# A nanobody against an ANTAR domain-containing protein

The surface this nanobody covers on its target, an ANTAR domain-containing protein, is mostly helical, with short loops, exposed backbone groups and hydrophobic side chains set among polar ones. All structures here are computed, and each statement about binding is a prediction drawn from a modeled interface, not a measurement.

Target sequence: MEQLRQALASRPVIDQARGILMATYGCTSDEAWHILREASQLSNTKLRTVAESVTASAAAEATPPPREVRTALSRALARHSAR

Starting nanobody: QVQLQESGGGLVQAGGSLRLSCTTSGFTLSLATMSWFRQAPGEEREFVGEIDNLGETTRYADSVKGRFTISRDNAKNTFYLQMNSLKTEDTAVYYCARLGYMRRGGPGLGRYDPWGQGTQVTVSS

Modelled complex:
């Protein structure tokens, strides 16, 4: 329940992150969603927080996500792209 | 629109140095895996080196290890190849490429999308 409530409240930033991943990885919207969700699970980090760090990486200063989130994104991308 | 544009190619003497740039747009460079390839006349396109999306791991073809260095400046959306101790064998068109979302069963080079248009490097003796 709490995770669903937080996801609904965080929809704008999650949608922004999906778009960024679609443009960066060349994946579909559904693939971007699965990558974000798996990265959240692998990094034990809330989905909103993962999405916020992805969105911050697209900003002018290009702040990279925390190492744990970057590692989780890389692992999620490898698993989903290998299919 | 996702775009890559190489620049910095030219004619250089053997033993010299050259720095190639790949200006990117339409995606987030700090999250992308980026590679350099080269193609000499009559040969297949050859991997040169790559920086992963973590920005911490680089890997290079054996033929260029110790001479070439990959870097990036995410704030400038630019990906670099520093080439030192150049040899005539390094003469080729150099391409930057982004590792795309891998499709099952795709050929090796098909994993990269997009590609730049290429920049010529000519090393004379």
């Amino acid at each position: 329940m709490e995770q669903l409530r937080q996801a609904l409240a965080s929809r704008p930033v999650i949608d922004q992150a999906r778009g960024i991943l679609m443009a960066t990885y060349g994946c579909t919207s559904d693939e971007a969603w699965h990558i974000l969700r798996e990265a959240s699970q692998l990094s034990n980090t809330k989905l909103r927080t993962v999405a916020e760090s992805v969105t911050a990486s697209a900003a002018a200063e290009a702040t990279p996500p925390p190492r744990e989130v970057r590692t989780a994104l890389s692992r999620a991308l490898a698993r989903h792209s290998a299919r | 629109q996702v775009q890559l544009q190489e620049s910095g190619g030219g004619l250089v003497q053997a033993g010299g140095s050259l720095r190639l740039s790949c200006t990117t747009s339409g995606f987030t460079l700090s999250l992308a895996t980026m590679s350099w390839f080269r193609q000499a006349p009559g040969e297949e396109r050859e991997f040169v080196g790559e920086i992963d999306n973590l920005g911490e791991t680089t890997r290079y073809a054996d033929s260029v290890k110790g001479r070439f260095t990959i870097s990036r400046d995410n704030a400038k959306n630019t990906f670099y190849l520093q080439m030192n101790s150049l040899k005539t064998e390094d003469t080729a068109v150099y391409y930057c490429a982004r590792l795309g979302y891998m499709r099952r069963g795709g050929p090796g080079l098909g994993r990269y999308d997009p590609w730049g248009q290429g920049t010529q490097v000519t090393v004379s003796s």

Numbering runs sequentially along each chain and follows no antibody scheme. Every substitution is in one of the nanobody's binding loops, CDR1, CDR2 or CDR3. Each candidate is built from and compared with the current lead, initially the starting design.

## Alanine in place of Thr28

Thr28 in CDR1 rests against target Ser57 and Ala58, and its backbone hydrogen-bonds to target Thr24. With alanine, the candidate is predicted to bind better and becomes the current lead.

The backbone bond survives while the packing disappears. Other contacts shift: binder Ser30 meets target Pro64, for instance, and binder Tyr101 loses its backbone bond to target Tyr25. A smaller side chain may let the loops resettle, but no single contact explains the gain.

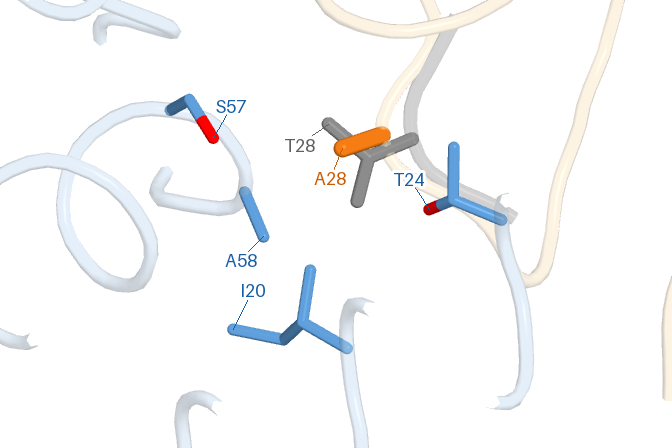
Alanine (orange) in place of Thr28 (gray), with target Thr24, Ser57 and Ala58 (blue). Each close-up shows one of several predicted models, with close polar atoms joined by dashes; some don't hold up in repeat predictions, and the text doesn't count them.

## Glutamate in place of Leu31

Leu31 in CDR1 lies against target Tyr25 and Pro65. Predicted binding is far weaker with glutamate, and the nanobody cannot be placed reliably. Burying a charge among these hydrophobic rings is probably costly.

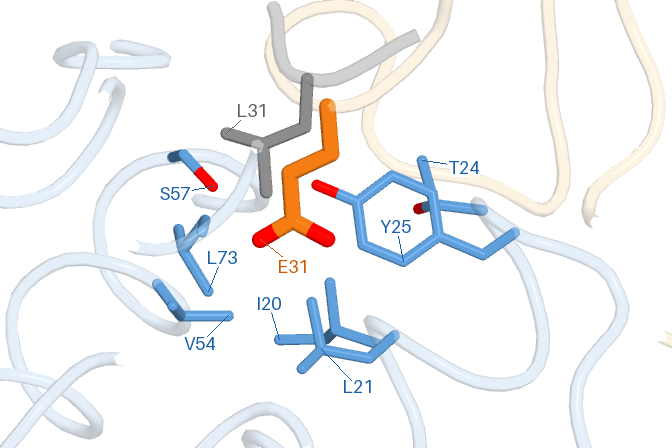
Glutamate in place of Leu31, overlaid on the earlier pose, with target Leu21, Tyr25 and Val54.

## Leucine in place of Arg98

Arg98 in CDR3 hydrogen-bonds to the backbone of target Ala23 and touches target Thr24. Leucine has a strongly negative predicted effect. No dependable binding arrangement emerges, plausibly because leucine's side chain cannot donate a hydrogen bond.

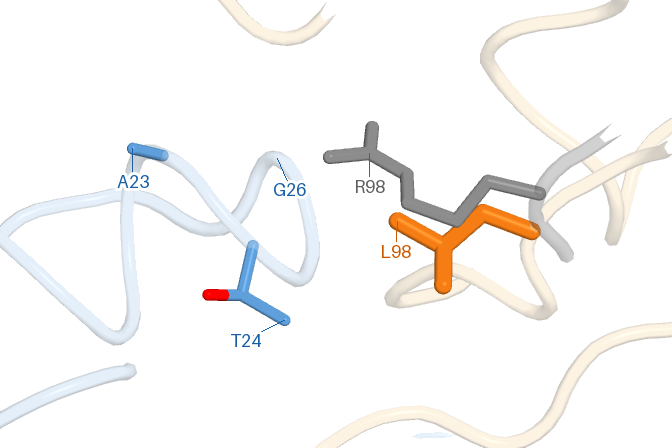
Leucine in place of Arg98, with target Ala23, Thr24 and Gly26.

## Methionine in place of Gly26

The binder's Gly26, in CDR1, only grazes target Ala23. The methionine candidate is predicted to bind much worse, and its position on the target is uncertain. Lost contacts hardly explain this; the loop may need glycine's small size or backbone freedom.

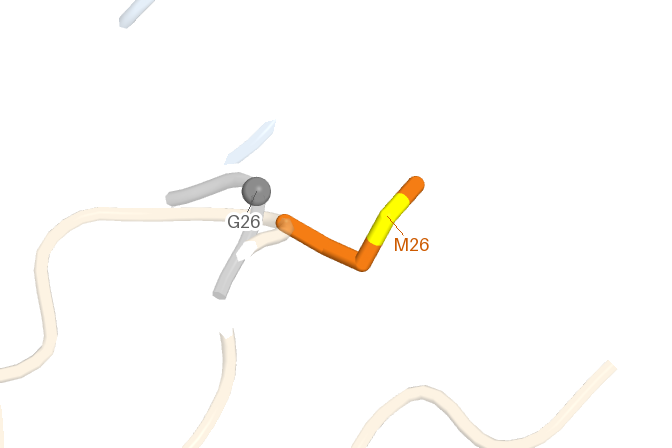
Methionine in place of binder Gly26, with no target residue close enough to draw.

## Phenylalanine in place of Met102

Met102 in CDR3 contacts target Cys27, Glu31, Leu77, His80 and Ser81. Predicted binding is stronger with phenylalanine, and the substitution is carried forward.

The ring keeps those partners and adds target Tyr25, Gly26 and Ile35. Binder Leu31 gains a backbone hydrogen bond to target Tyr25, while binder Ser30 leaves target Pro64. The broad ring may fit this patch better than methionine does, though other arrangements could serve too.

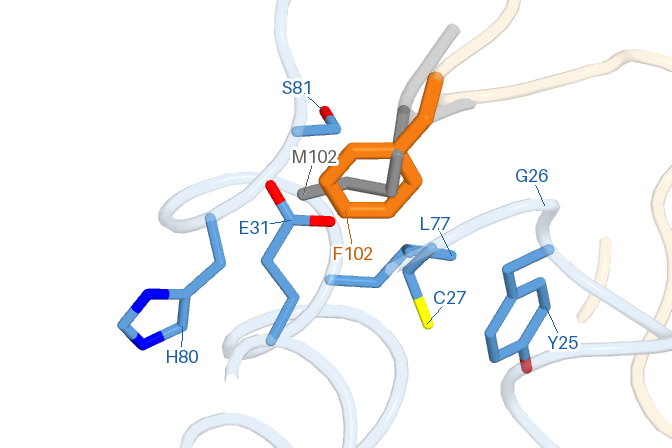
Phenylalanine in place of Met102, with target Tyr25, Cys27, Glu31 and His80.

## Lysine in place of Ser30

Ser30 in CDR1 makes only glancing contact with target Ser57. The predicted effect of lysine is large and negative.

Yet lysine hydrogen-bonds to the target backbone at Ser57, Ala59 and Ala62 and lies along Thr63 and Pro64, while binder Ala75 gains a backbone bond to target Ala60. These added contacts do not explain the loss; confining a long, charged side chain may cost more than they repay.

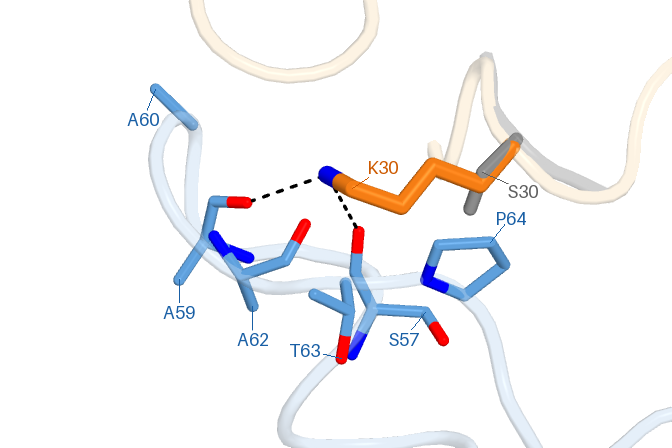
Lysine in place of Ser30, with target Ser57, Ala59, Ala62 and Pro64.

## Glutamate in place of Gly55

Gly55 in CDR2 has no consistent contact with the target. The glutamate candidate is predicted to bind better and takes over as the current lead.

Glu55 touches and hydrogen-bonds to target Ser74. In CDR1, Ala28 now meets target Ala58, Leu31 meets target Ser57, and Ser30 bonds to that serine's backbone. The new polar contact may help seat both loops.

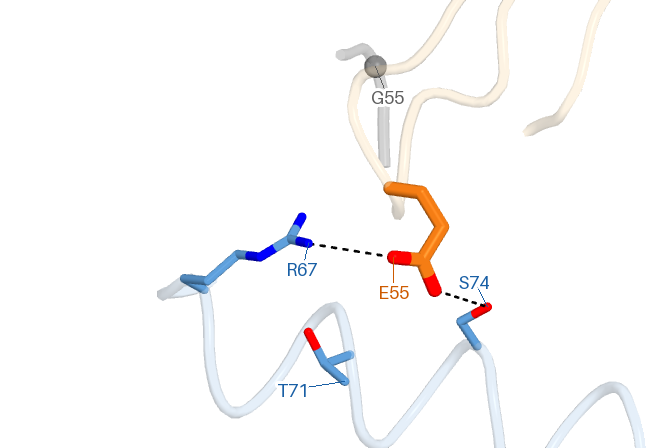
Glutamate in place of Gly55, with the old binder overlaid on the new pose near target Arg67, Thr71 and Ser74.

## Proline in place of Arg98

In the current lead, Arg98 hydrogen-bonds to the target backbone at Ala23 and Thr24. With proline, predicted binding is much weaker.

Proline makes no lasting target contact. Binder Val2 and Phe27 reach target Ala23, but binder Ser30 and Leu31 lose their hydrogen bonds to the target. Proline cannot supply arginine's bonds and may also distort the base of CDR3.

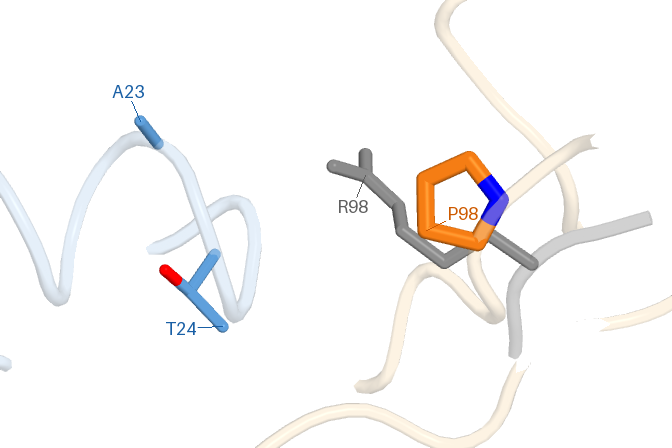
Proline in place of Arg98, with target Ala23 and Thr24.

## Threonine in place of Ala28

Ala28 touches target Ala58 and bonds through its backbone to target Thr24. Restoring threonine leaves predicted binding about the same, so alanine stays.

Threonine keeps both contacts and adds target Ser57. Alanine's earlier advantage apparently depends on the rest of the interface, which has since changed.

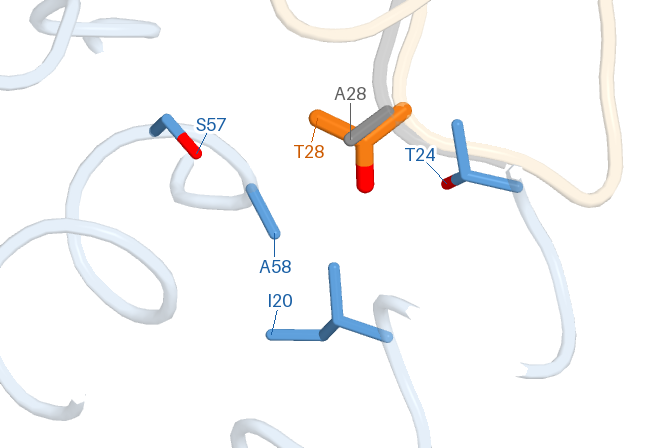
Threonine in place of Ala28, with target Thr24, Ser57 and Ala58.

## Leucine in place of Met34

Met34, at the end of CDR1, has no regular partner on the target. The predicted effect of leucine is neutral, and methionine remains. Leucine finds no partner either, and probably fills a similar hydrophobic role within the nanobody.

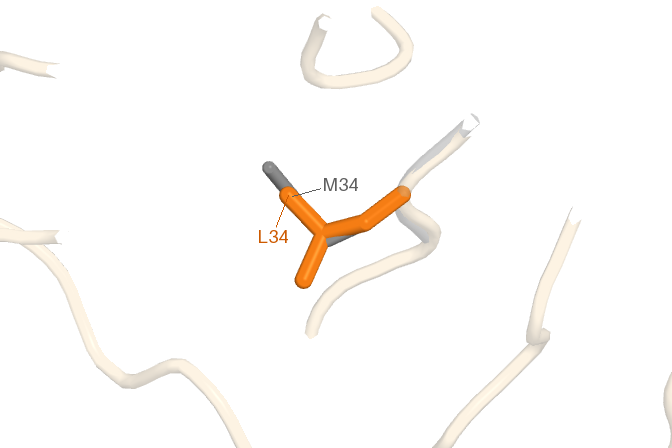
Leucine in place of Met34, with no target residue near enough to show.

## Lysine in place of Arg104

Arg104 in CDR3 just brushes target Ser81. The lysine candidate is predicted to bind about as well and is not adopted. Lysine has no persistent target contact, suggesting that this peripheral position contributes little.

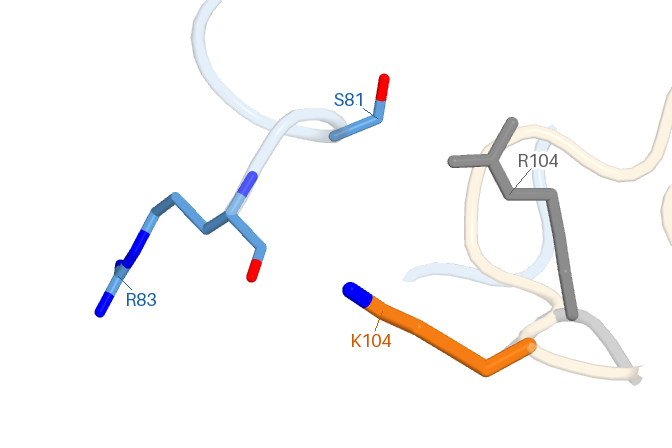
Lysine in place of Arg104, with target Ser81 and Arg83.

## Arginine in place of Phe102

Phe102 covers target Tyr25, Gly26, Cys27, Glu31, Ile35, His80 and Ser81. Predicted binding is essentially unchanged with arginine, and the current lead keeps phenylalanine.

Arginine forms no stable target contact. However, binder Phe27 gains packing against target Ala23, binder Arg98 meets target Thr24, and binder Tyr101 regains its backbone bond to target Tyr25. These gains may offset the missing ring.

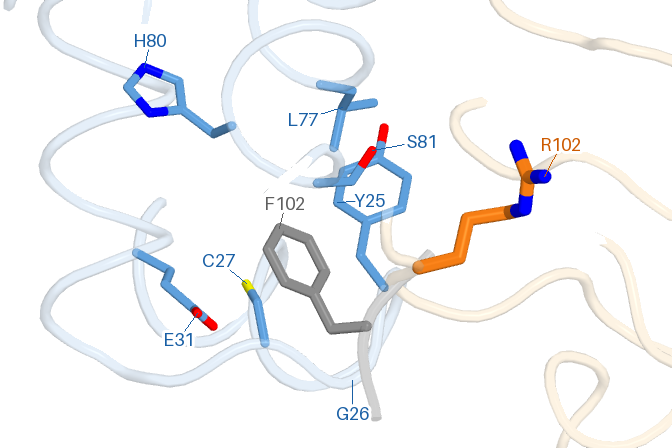
Arginine in place of Phe102, with target Tyr25, Glu31, His80 and Ser81.

## Tyrosine in place of Arg98

Arg98 links the base of CDR3 to the backbone of target Ala23 and Thr24. With tyrosine, the nanobody is predicted to bind worse.

Tyrosine retains the bond to Thr24 but not to Ala23. Its hydroxyl probably cannot span neighboring carbonyls as arginine's branched guanidinium group can.

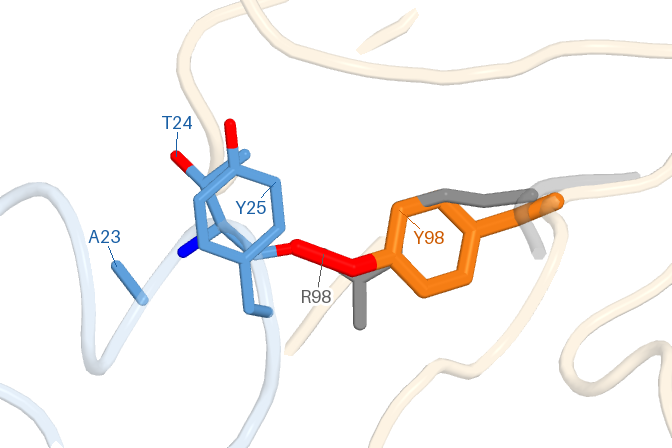
Tyrosine in place of Arg98, with target Ala23, Thr24 and Tyr25.

## Asparagine in place of Ser30

Ser30 now hydrogen-bonds to the backbone of target Ser57. Asparagine makes little difference to predicted binding, so serine is retained.

Asparagine bonds to target Ser57 and the Ala62 backbone and touches target Pro64, while binder Ala28 loses target Ala58. This looks like an even trade for a modest, uncharged side chain.

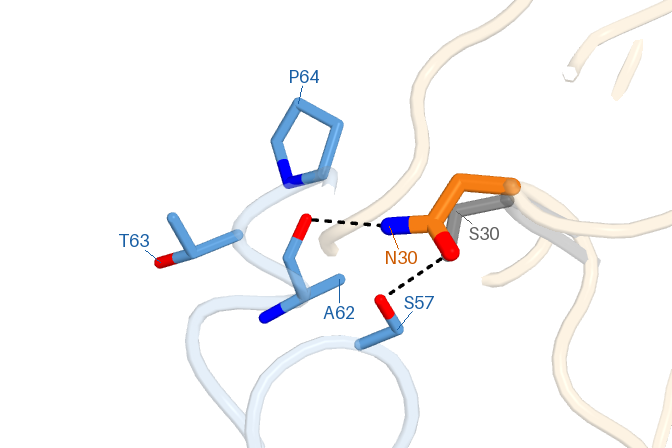
Asparagine in place of Ser30, with target Ser57, Ala62 and Pro64.

## Glutamate in place of Leu54

Leu54 in CDR2 nestles against target Arg70, Leu73 and Ser74, with a backbone hydrogen bond to Arg70. The glutamate candidate is predicted to bind far worse.

Glutamate leaves Arg70 and Leu73, bonding to target Thr71 while still touching Ser74. Binder Glu55 and Ser30 lose their hydrogen bonds to the target. Removing a hydrophobic anchor seems to disturb both loops.

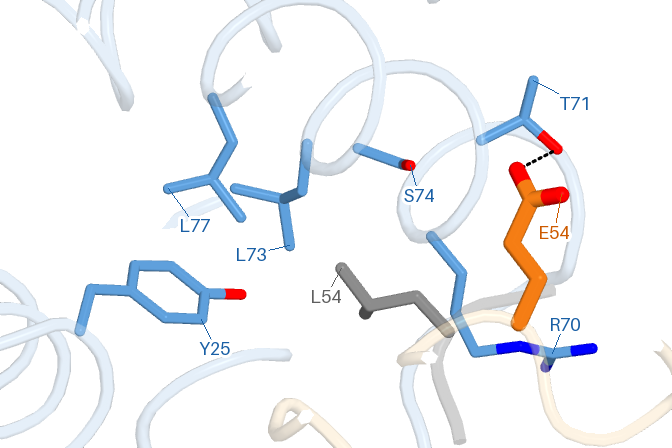
Glutamate in place of Leu54, with target Arg70, Thr71, Leu73 and Ser74.

## Serine in place of Tyr101

Tyr101 in CDR3 leans on target Tyr25 and Leu77. The predicted effect of serine is negative.

Serine reaches only Leu77, and binder Phe102 loses contact with target Gly26. The large ring likely both covers hydrophobic surface and supports its neighbor.

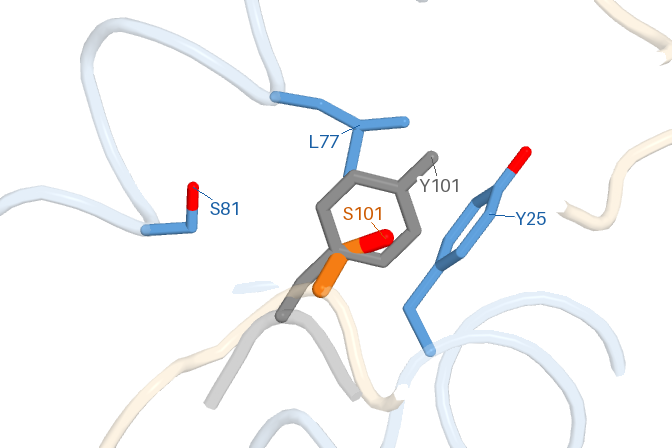
Serine in place of Tyr101, with target Tyr25, Leu77 and Ser81.

## Asparagine in place of Glu55

Glu55 sits against target Ser74 and hydrogen-bonds to it. Predicted binding holds level with asparagine, and glutamate stays. The hydrogen bond persists without the packing, suggesting that a polar partner for Ser74 matters more than a negative charge.

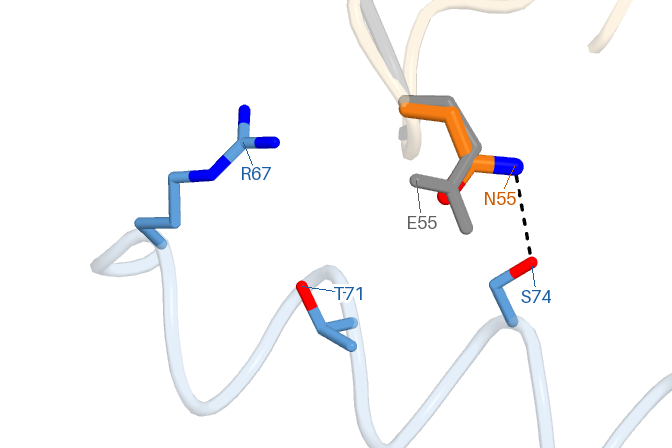
Asparagine in place of Glu55, with target Arg67, Thr71 and Ser74.

## Glutamine in place of Leu31

Leu31 contacts target Ser57 and Pro65, and its backbone bonds to target Tyr25. With glutamine, predicted binding is far weaker.

No trustworthy placement of the nanobody results. Since neutral glutamine fares poorly just as glutamate does, the likely problem is polarity at a hydrophobic site, beyond charge alone.

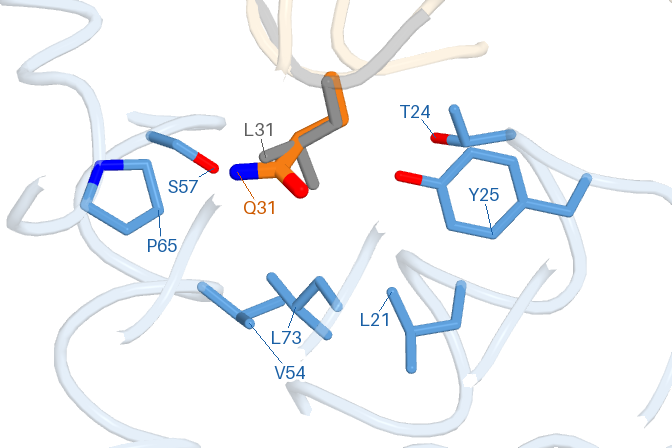
Glutamine in place of Leu31, overlaid on the earlier pose, with target Tyr25, Ser57 and Pro65.

## Aspartate in place of Glu56

Glu56 in CDR2 lies against target Arg70 and forms a salt bridge with it. The aspartate candidate is predicted to bind similarly and is not carried forward.

The shorter side chain only skims target Arg67 and Arg70. The salt bridge may be worth little, as is common where water competes for the charges.

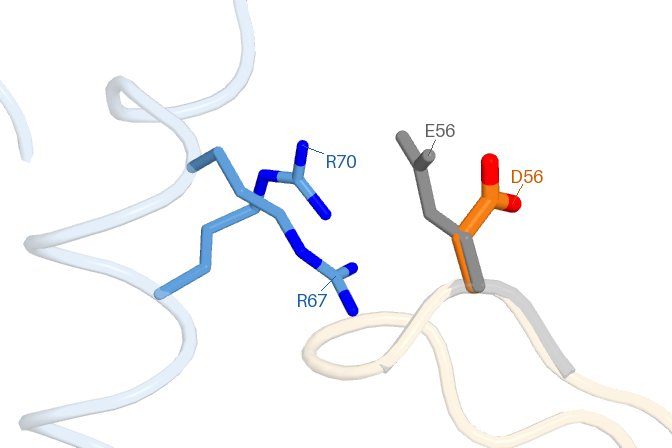
Aspartate in place of Glu56, with target Arg67 and Arg70.

## The final design and what the target favors

The best design carries alanine in place of Thr28, glutamate in place of Gly55 and phenylalanine in place of Met102. It is predicted to bind far better than the starting nanobody, and its interface is modeled with confidence.

Final nanobody: QVQLQESGGGLVQAGGSLRLSCTTSGFALSLATMSWFRQAPGEEREFVGEIDNLEETTRYADSVKGRFTISRDNAKNTFYLQMNSLKTEDTAVYYCARLGYFRRGGPGLGRYDPWGQGTQVTVSS

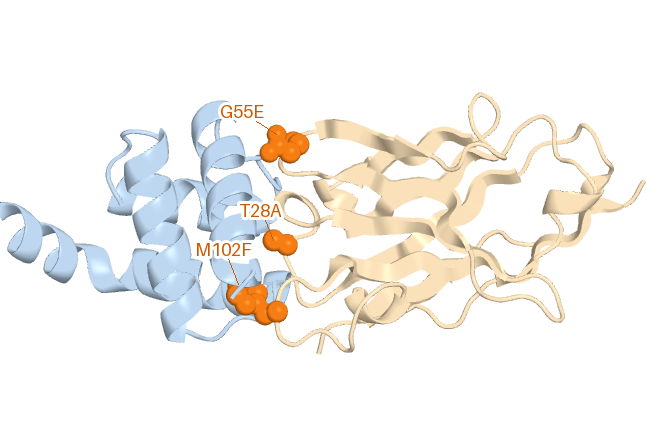
The final complex, with the target pale blue, the binder pale orange and the side chains that differ from the start as orange spheres.

The predictions favor hydrophobic anchors combined with hydrogen bonds to the target's backbone. On the binder, that means Leu31 beside target Pro65, Leu54 against target Arg70 and Leu73, and a large ring at 101 over target Tyr25 and Leu77. Binder Arg98, bonding to the backbone of target Ala23 and Thr24, is favored over every replacement tried.

Binder position 55 benefits from a hydrogen-bonding side chain facing target Ser74. At 102, phenylalanine is favored over methionine, although arginine does about as well with different contacts. Positions 34, 56 and 104 accept conservative substitutions, and 28 takes alanine or threonine in the final setting.

The predictions argue against polar side chains at binder position 31, glutamate at 54, lysine at 30, serine at 101, bulk in place of Gly26 and the loss of Arg98.